The target is the transcriptional regulatory protein AlgQ, from bacteria.

Target sequence: MHTLLIDDQVHSKALPDLITKLLTARQHSLILFQKLAALQQPSAPAAPVPHLLQRFRQTLVDYMALGLFEVFQALEDQPTDSPYRRARDLAQRGYARIARTTQAALAFHDRYDGDLSKVELAELSADLSQLGEQLAERIELEDRIVAAVRKSCDAIAA

Starting minibinder sequence: MSKLEKKIKEIYEEQEEQAKKLAKLIIKRYGIKDPKKKEKVIKKARKNLEKIAEIMAENLIEEAQ

A model of the two together, with the target as the first chain:
């Protein structure tokens, strides 16, 4: 994740490695999402909502950035006759969904910028539910892209 | 301006705003202080989101046919 930055050497990594980084960042975000969602129940564990919410906001930025700066860029940088052509086509057909779900994630991040000690739990619960629906749509597309990349990797190795 | 042209303009505007926001969040998230590194992040975000906007516009044109 901290290798996302600036250096041209970052974009030279193999697409399967970039997929692994994306899925790792996604998993971190989903774990924190689930912890925050569980805190909306009366028997919630004694964990401070402001701390978990701040960590969730951070992992959400990492997840969105890895998609746009590493995975999708690497797909767009592929030659026209690349073995990853199918994965690129799937991504291109879904960019409206990627853009919409990125906007939802960034809007959530912005809404909870500032003093997290004053967060209203009912509003947080509603916002998490709405964001979760957007993340599910994004994950469905990402899983199809990942499957196409892995299928291409298998074909290359054969 | 036709309805299609207006939608295409909105796509580019929305992606440009998303690129600015994402670059700002990345700079803050990773504590980037060097002005040259900040500019590289901003430029990379604009380039990537402009390419995505171009593809979205092409898809919209295909759907209109």

Nothing here is measured: the structures are computed, and each effect on binding is a prediction drawn from the modelled interface.

## N59S

The starting design is the first incumbent, the best so far against which each variant is compared. Its N59, on helix 2, hydrogen bonds to the backbone of target Q92. Replacing it with serine brings a large predicted loss, and the binder no longer has a reliable modelled position. Serine may be too short to reach that backbone.

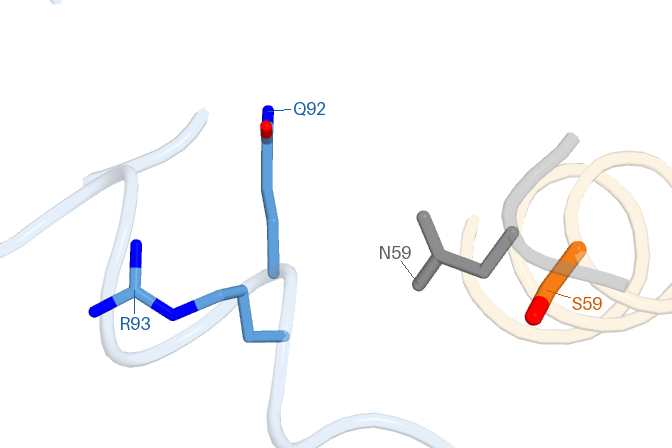
N59S near target Q92 and R93, with the old side chain gray, the new one orange and target residues blue. Here and below, any dashes link polar atoms that lie close in one sampled model; the discussion ignores those that don't recur across predictions.

## L25V

On binder helix 1, L25 rests against target V61 and H109. Valine here is predicted to be deleterious. It keeps both partners, though binder Q18 and L22 lose contacts. Valine branches close to the backbone, which may sit poorly in this helix.

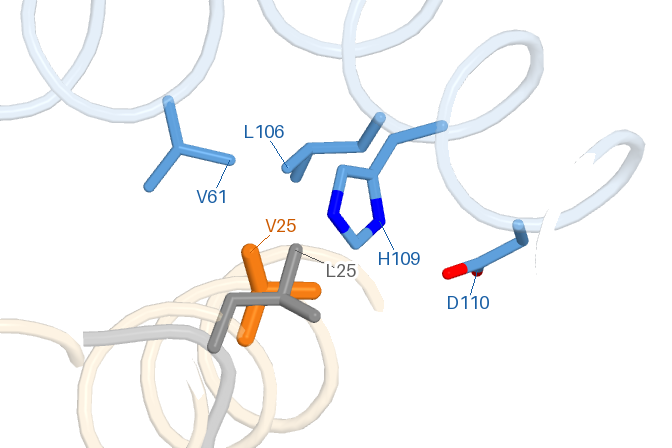
L25V with target V61, L106, H109 and D110.

## N48L

Binder N48, on helix 2, hydrogen bonds to the backbone of target L68 and touches Q73. Swapping in leucine produces a large predicted loss. It meets target L68 and F72, but its side chain cannot hydrogen bond, and the added hydrophobic contact probably fails to compensate.

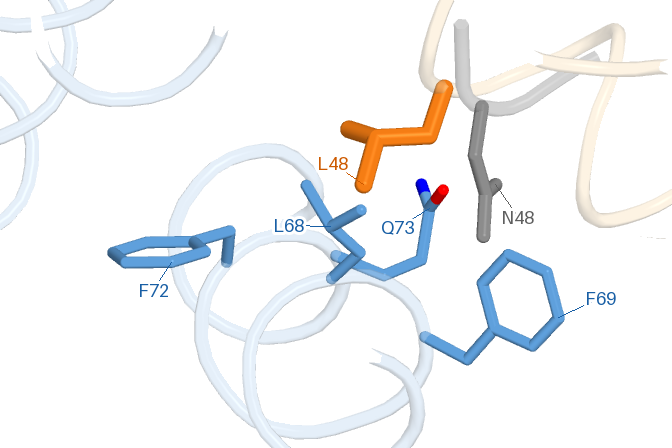
N48L with target L68, F69, F72 and Q73.

## R29Q

R29, on binder helix 1, lies along target Q58 and V61 and forms a salt bridge with D62. The change to glutamine is predicted to be neutral, so the incumbent stays. Glutamine still touches Q58 and V61 and hydrogen bonds to D62 and the Q58 backbone, suggesting that a long polar group can stand in for the charge.

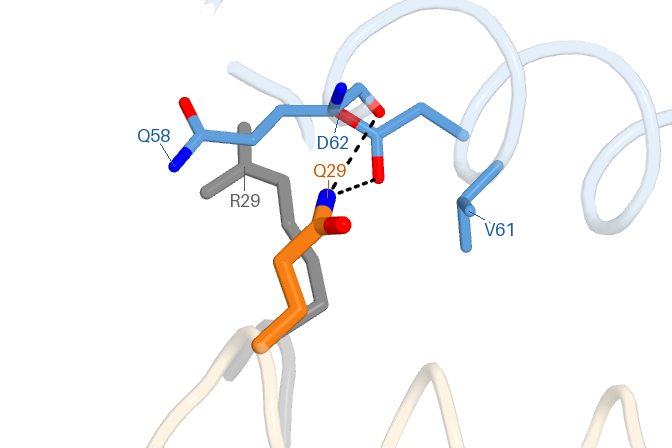
R29Q with target Q58, V61 and D62.

## I52V

This replacement trims a carbon from binder I52, which leans on target Y95 from helix 2. The predicted loss is large. Valine still reaches Y95, but binder L22 and N48 lose their interactions with target L68. The shorter side chain may support that neighborhood less well.

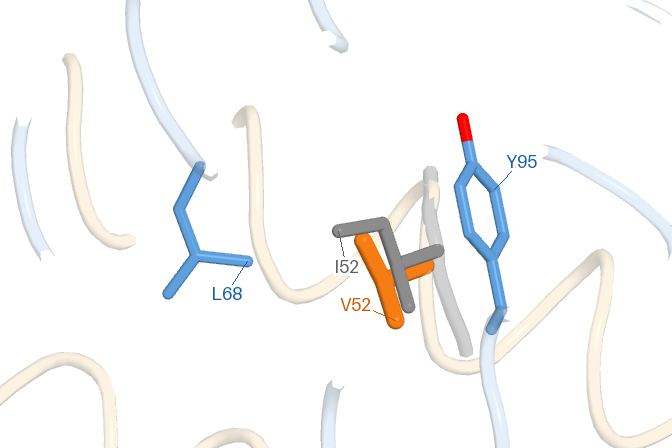
I52V with target L68 and Y95.

## N59Q

Glutamine lengthens binder N59 while keeping the amide that bonds to the target's Q92 backbone. The result is a predicted loss, though a smaller one than with serine. The hydrogen bond survives, so the longer, more flexible side chain may simply hold it less favorably.

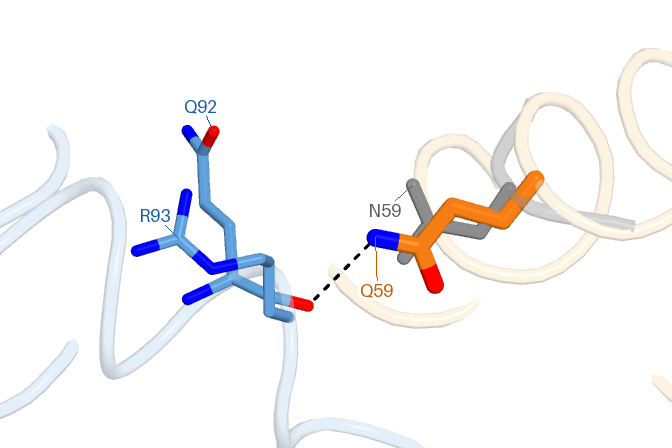
N59Q with target Q92 and R93.

## I32F and A45W

This variant enlarges binder I32, a loop residue with no consistent target contact, and A45, which touches target F69 from helix 2. Together they are predicted to be strongly deleterious. F32 finds no steady partner, while W45 meets F69 and binder I26 loses it. Crowding is plausible, but neither replacement can be singled out.

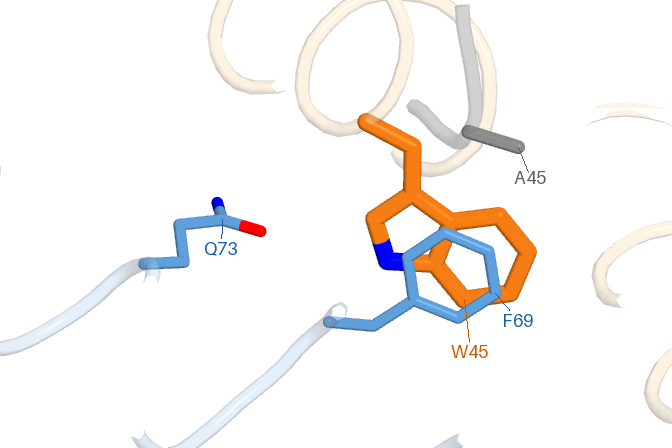
A45W with target F69 and Q73.

## E58R

Binder E58, on helix 2, makes no lasting contact with the target. Reversing its charge with arginine yields a predicted gain, and this variant becomes the incumbent. R58 only grazes target Q92, which explains little. The extra positive charge might suit nearby acidic residues.

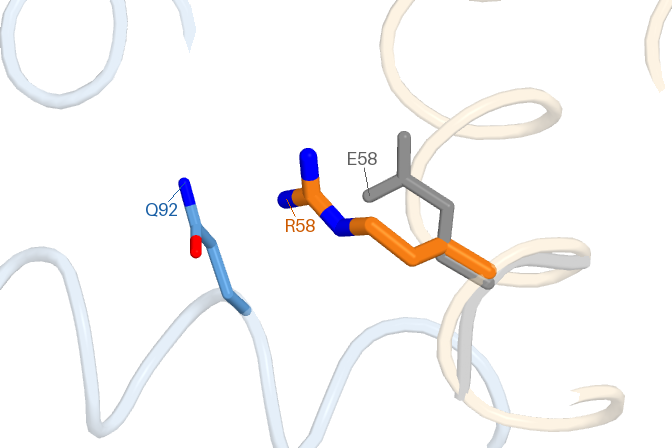
E58R with target Q92.

## L25A

Binder L25, still against target V61 and H109, now shrinks to alanine. This is predicted to be beneficial and is carried forward. A25 touches only V61, and binder R29 gains a hydrogen bond to the target's Q58 backbone. Since valine fared worse than leucine, size alone is not the explanation. Alanine's strong preference for helices may be what matters.

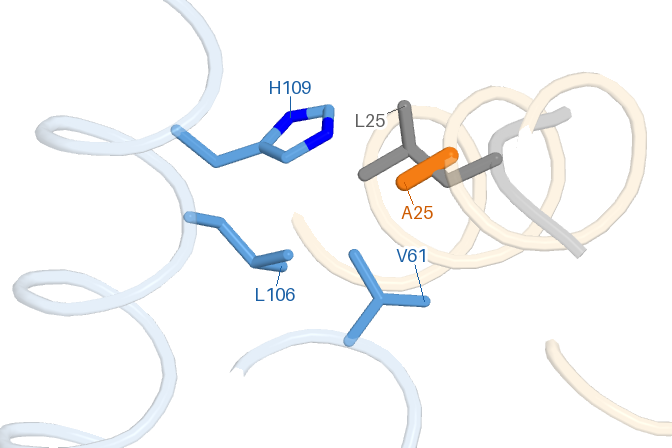
L25A with target V61, L106 and H109.

## Y30N

In the incumbent, Y30 on helix 1 touches target H2 and hydrogen bonds to D62. With asparagine in its place, the predicted loss is large and no dependable binding arrangement emerges. Asparagine probably lacks both the reach and the broad ring surface that this site uses.

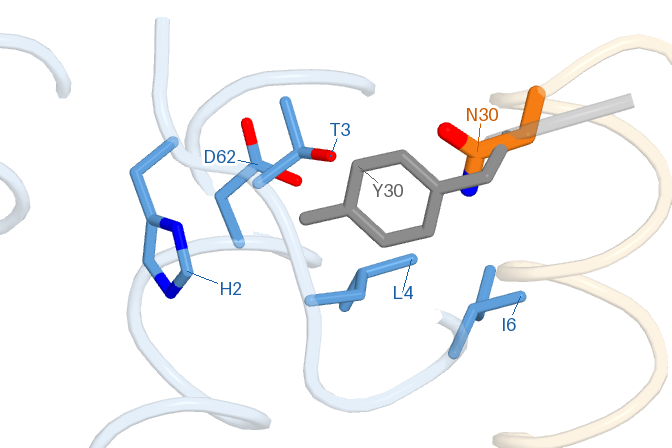
Y30N with target H2, T3, L4, I6 and D62.

## N48L and M56S

Binder N48 now hydrogen bonds to target Q73 as well as the L68 backbone, while M56 on helix 2 covers target Y95, A96 and A99. Changing them to leucine and serine gives a large predicted loss. L48 touches L68 and F69 without either bond, and S56 trades methionine's packing for a hydrogen bond to the A96 backbone. N48L was already costly alone, so serine's share is unclear.

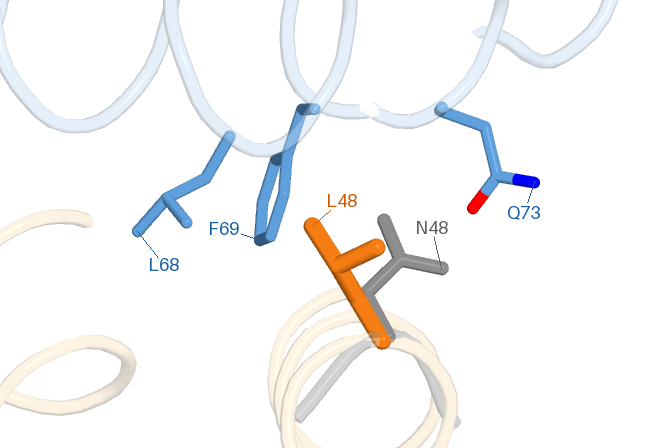
N48L with target L68, F69 and Q73.

## N59W

Tryptophan puts a bulky ring in place of binder N59 and its bond to the target's Q92 backbone. The replacement is predicted to be strongly deleterious. W59 lies against target R93 instead, and the bond is gone. Taken with serine and glutamine, this suggests that both the amide and its length matter.

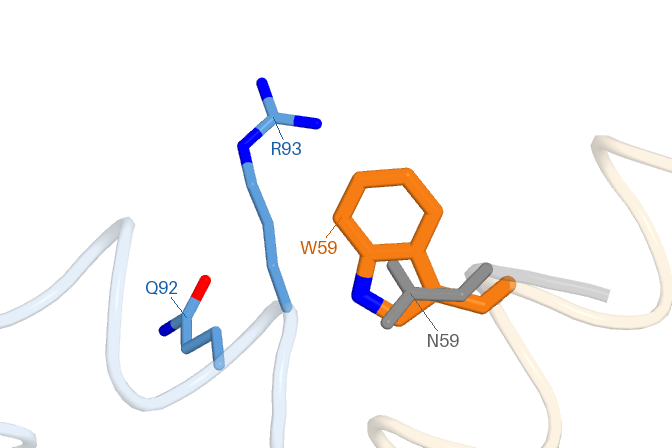
N59W with target Q92 and R93.

## Q18L

Q18, on helix 1 of the incumbent, touches target Q103. Leucine brings a predicted gain and is kept. It nestles against target A99, T102 and Q103, where a hydrophobic side chain likely suits the methyl groups of the alanine and threonine.

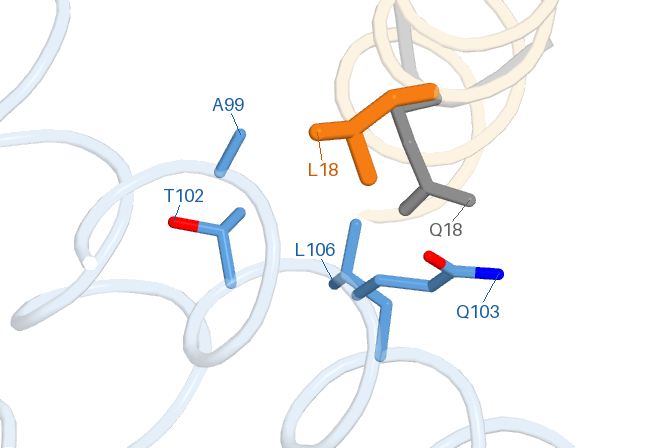
Q18L with target A99, T102, Q103 and L106.

## Q15M and I52K

Binder Q15, on helix 1, just brushes target A99, and I52 still leans on target Y95. Methionine and lysine, respectively, are together predicted to be beneficial, and both join the incumbent. M15 settles onto A99. K52 runs along target L68 and Y95 and forms a salt bridge with E76, using a reach that valine lacked. Either replacement, or both, could account for the gain.

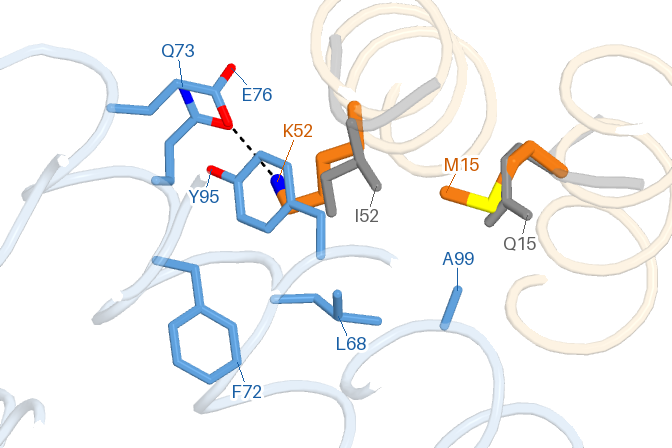
I52K and Q15M with target L68, F72, Q73, E76, Y95 and A99.

## L22M

On binder helix 1, L22 sits against target F69 and L106. Methionine leaves predicted binding essentially unchanged and is not adopted. It keeps those partners and adds target M64, A65 and L68, while binder K44 and N48 give up some packing. The site seems to accept either hydrophobic residue, with no reward for the wider contact.

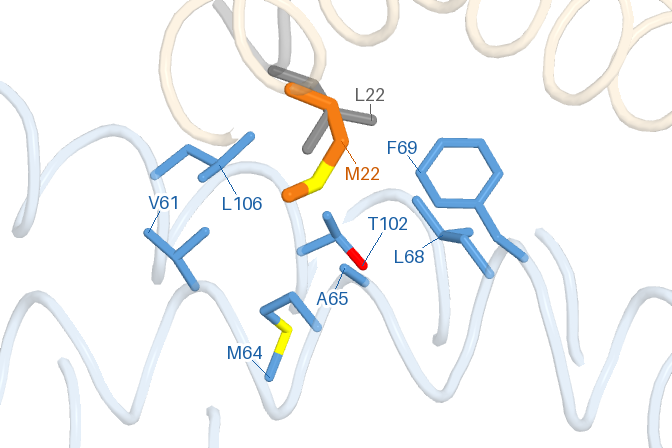
L22M with target V61, M64, A65, L68, F69, T102 and L106.

## R29S and L49R

Binder R29 engages target Q58, V61 and D62, and L49 on helix 2 touches target L68. Replacing them with serine and arginine leads to a large predicted loss. S29 retains only a hydrogen bond from its own backbone to Q58, and R49 has no stable target partner. Lost reach at 29 and a charge at hydrophobic position 49 could each contribute.

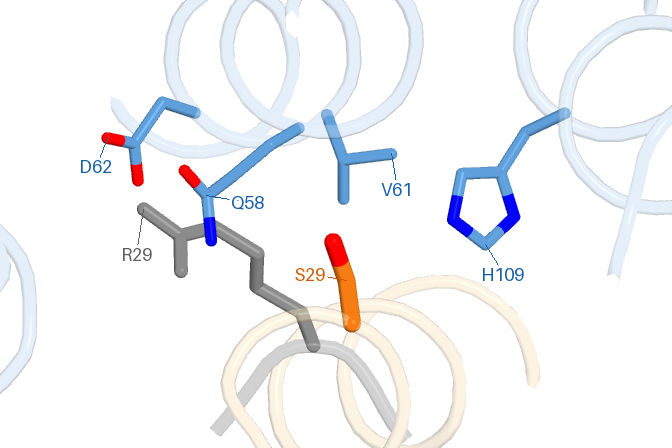
R29S with target Q58, V61, D62 and H109.

## L22P

Proline takes the place of binder L22, which contacts target F69 and L106. It is predicted to be strongly deleterious, leaving the binder without a trustworthy modelled placement. Unlike methionine, proline cannot donate a backbone hydrogen bond, so it probably distorts helix 1.

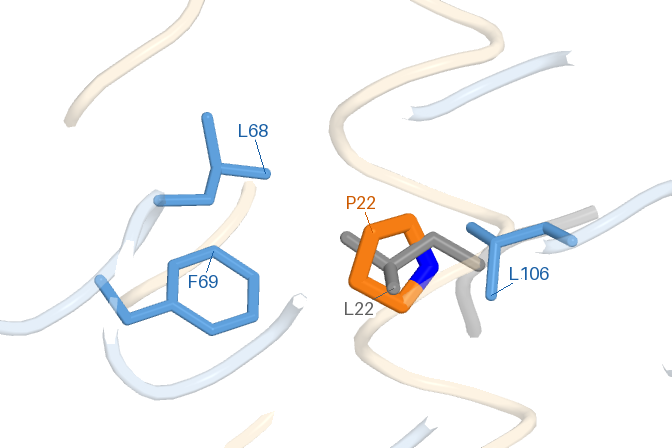
L22P with target L68, F69 and L106.

## What AlgQ wants from a binder

The best design carries Q15M, Q18L, L25A, I52K and E58R. It shows a large predicted gain over the start, with a confidently modelled interface.

Final sequence: MSKLEKKIKEIYEEMEELAKKLAKAIIKRYGIKDPKKKEKVIKKARKNLEKKAEIMARNLIEEAQ

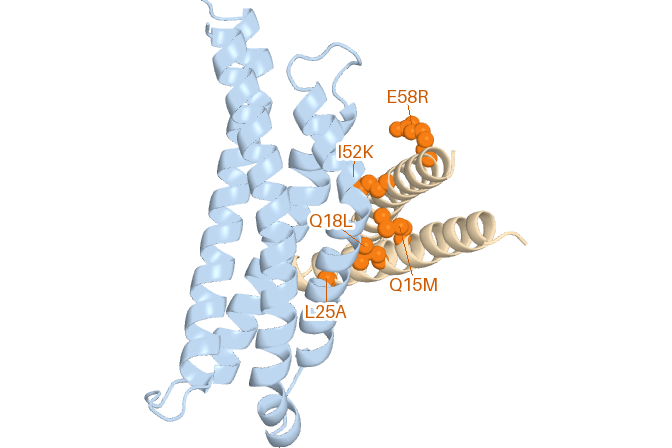
The final complex, with the target pale blue, the binder pale orange and side chains that differ from the start as orange spheres.

On binder helix 1, the predictions favor leucine at 18 against target A99, T102 and Q103, leucine or methionine at 22 against F69 and L106, and alanine at 25 beside V61. Near target D62, they favor a long polar residue at 29 and tyrosine at 30.

On helix 2, they favor asparagine at 48 and 59, bonding to the target backbone at L68 and Q92. Arginine at 58 is preferred to glutamate, for reasons the contacts leave open. Lysine at 52, reaching target E76, is supported only jointly with methionine at 15. Binder L49 and M56 supply hydrophobic contact and are sensible to keep, though neither was changed alone.

The predictions argue against valine at 25 or 52, proline at 22, a short side chain at 30, and trading either asparagine's backbone hydrogen bond for hydrophobic bulk.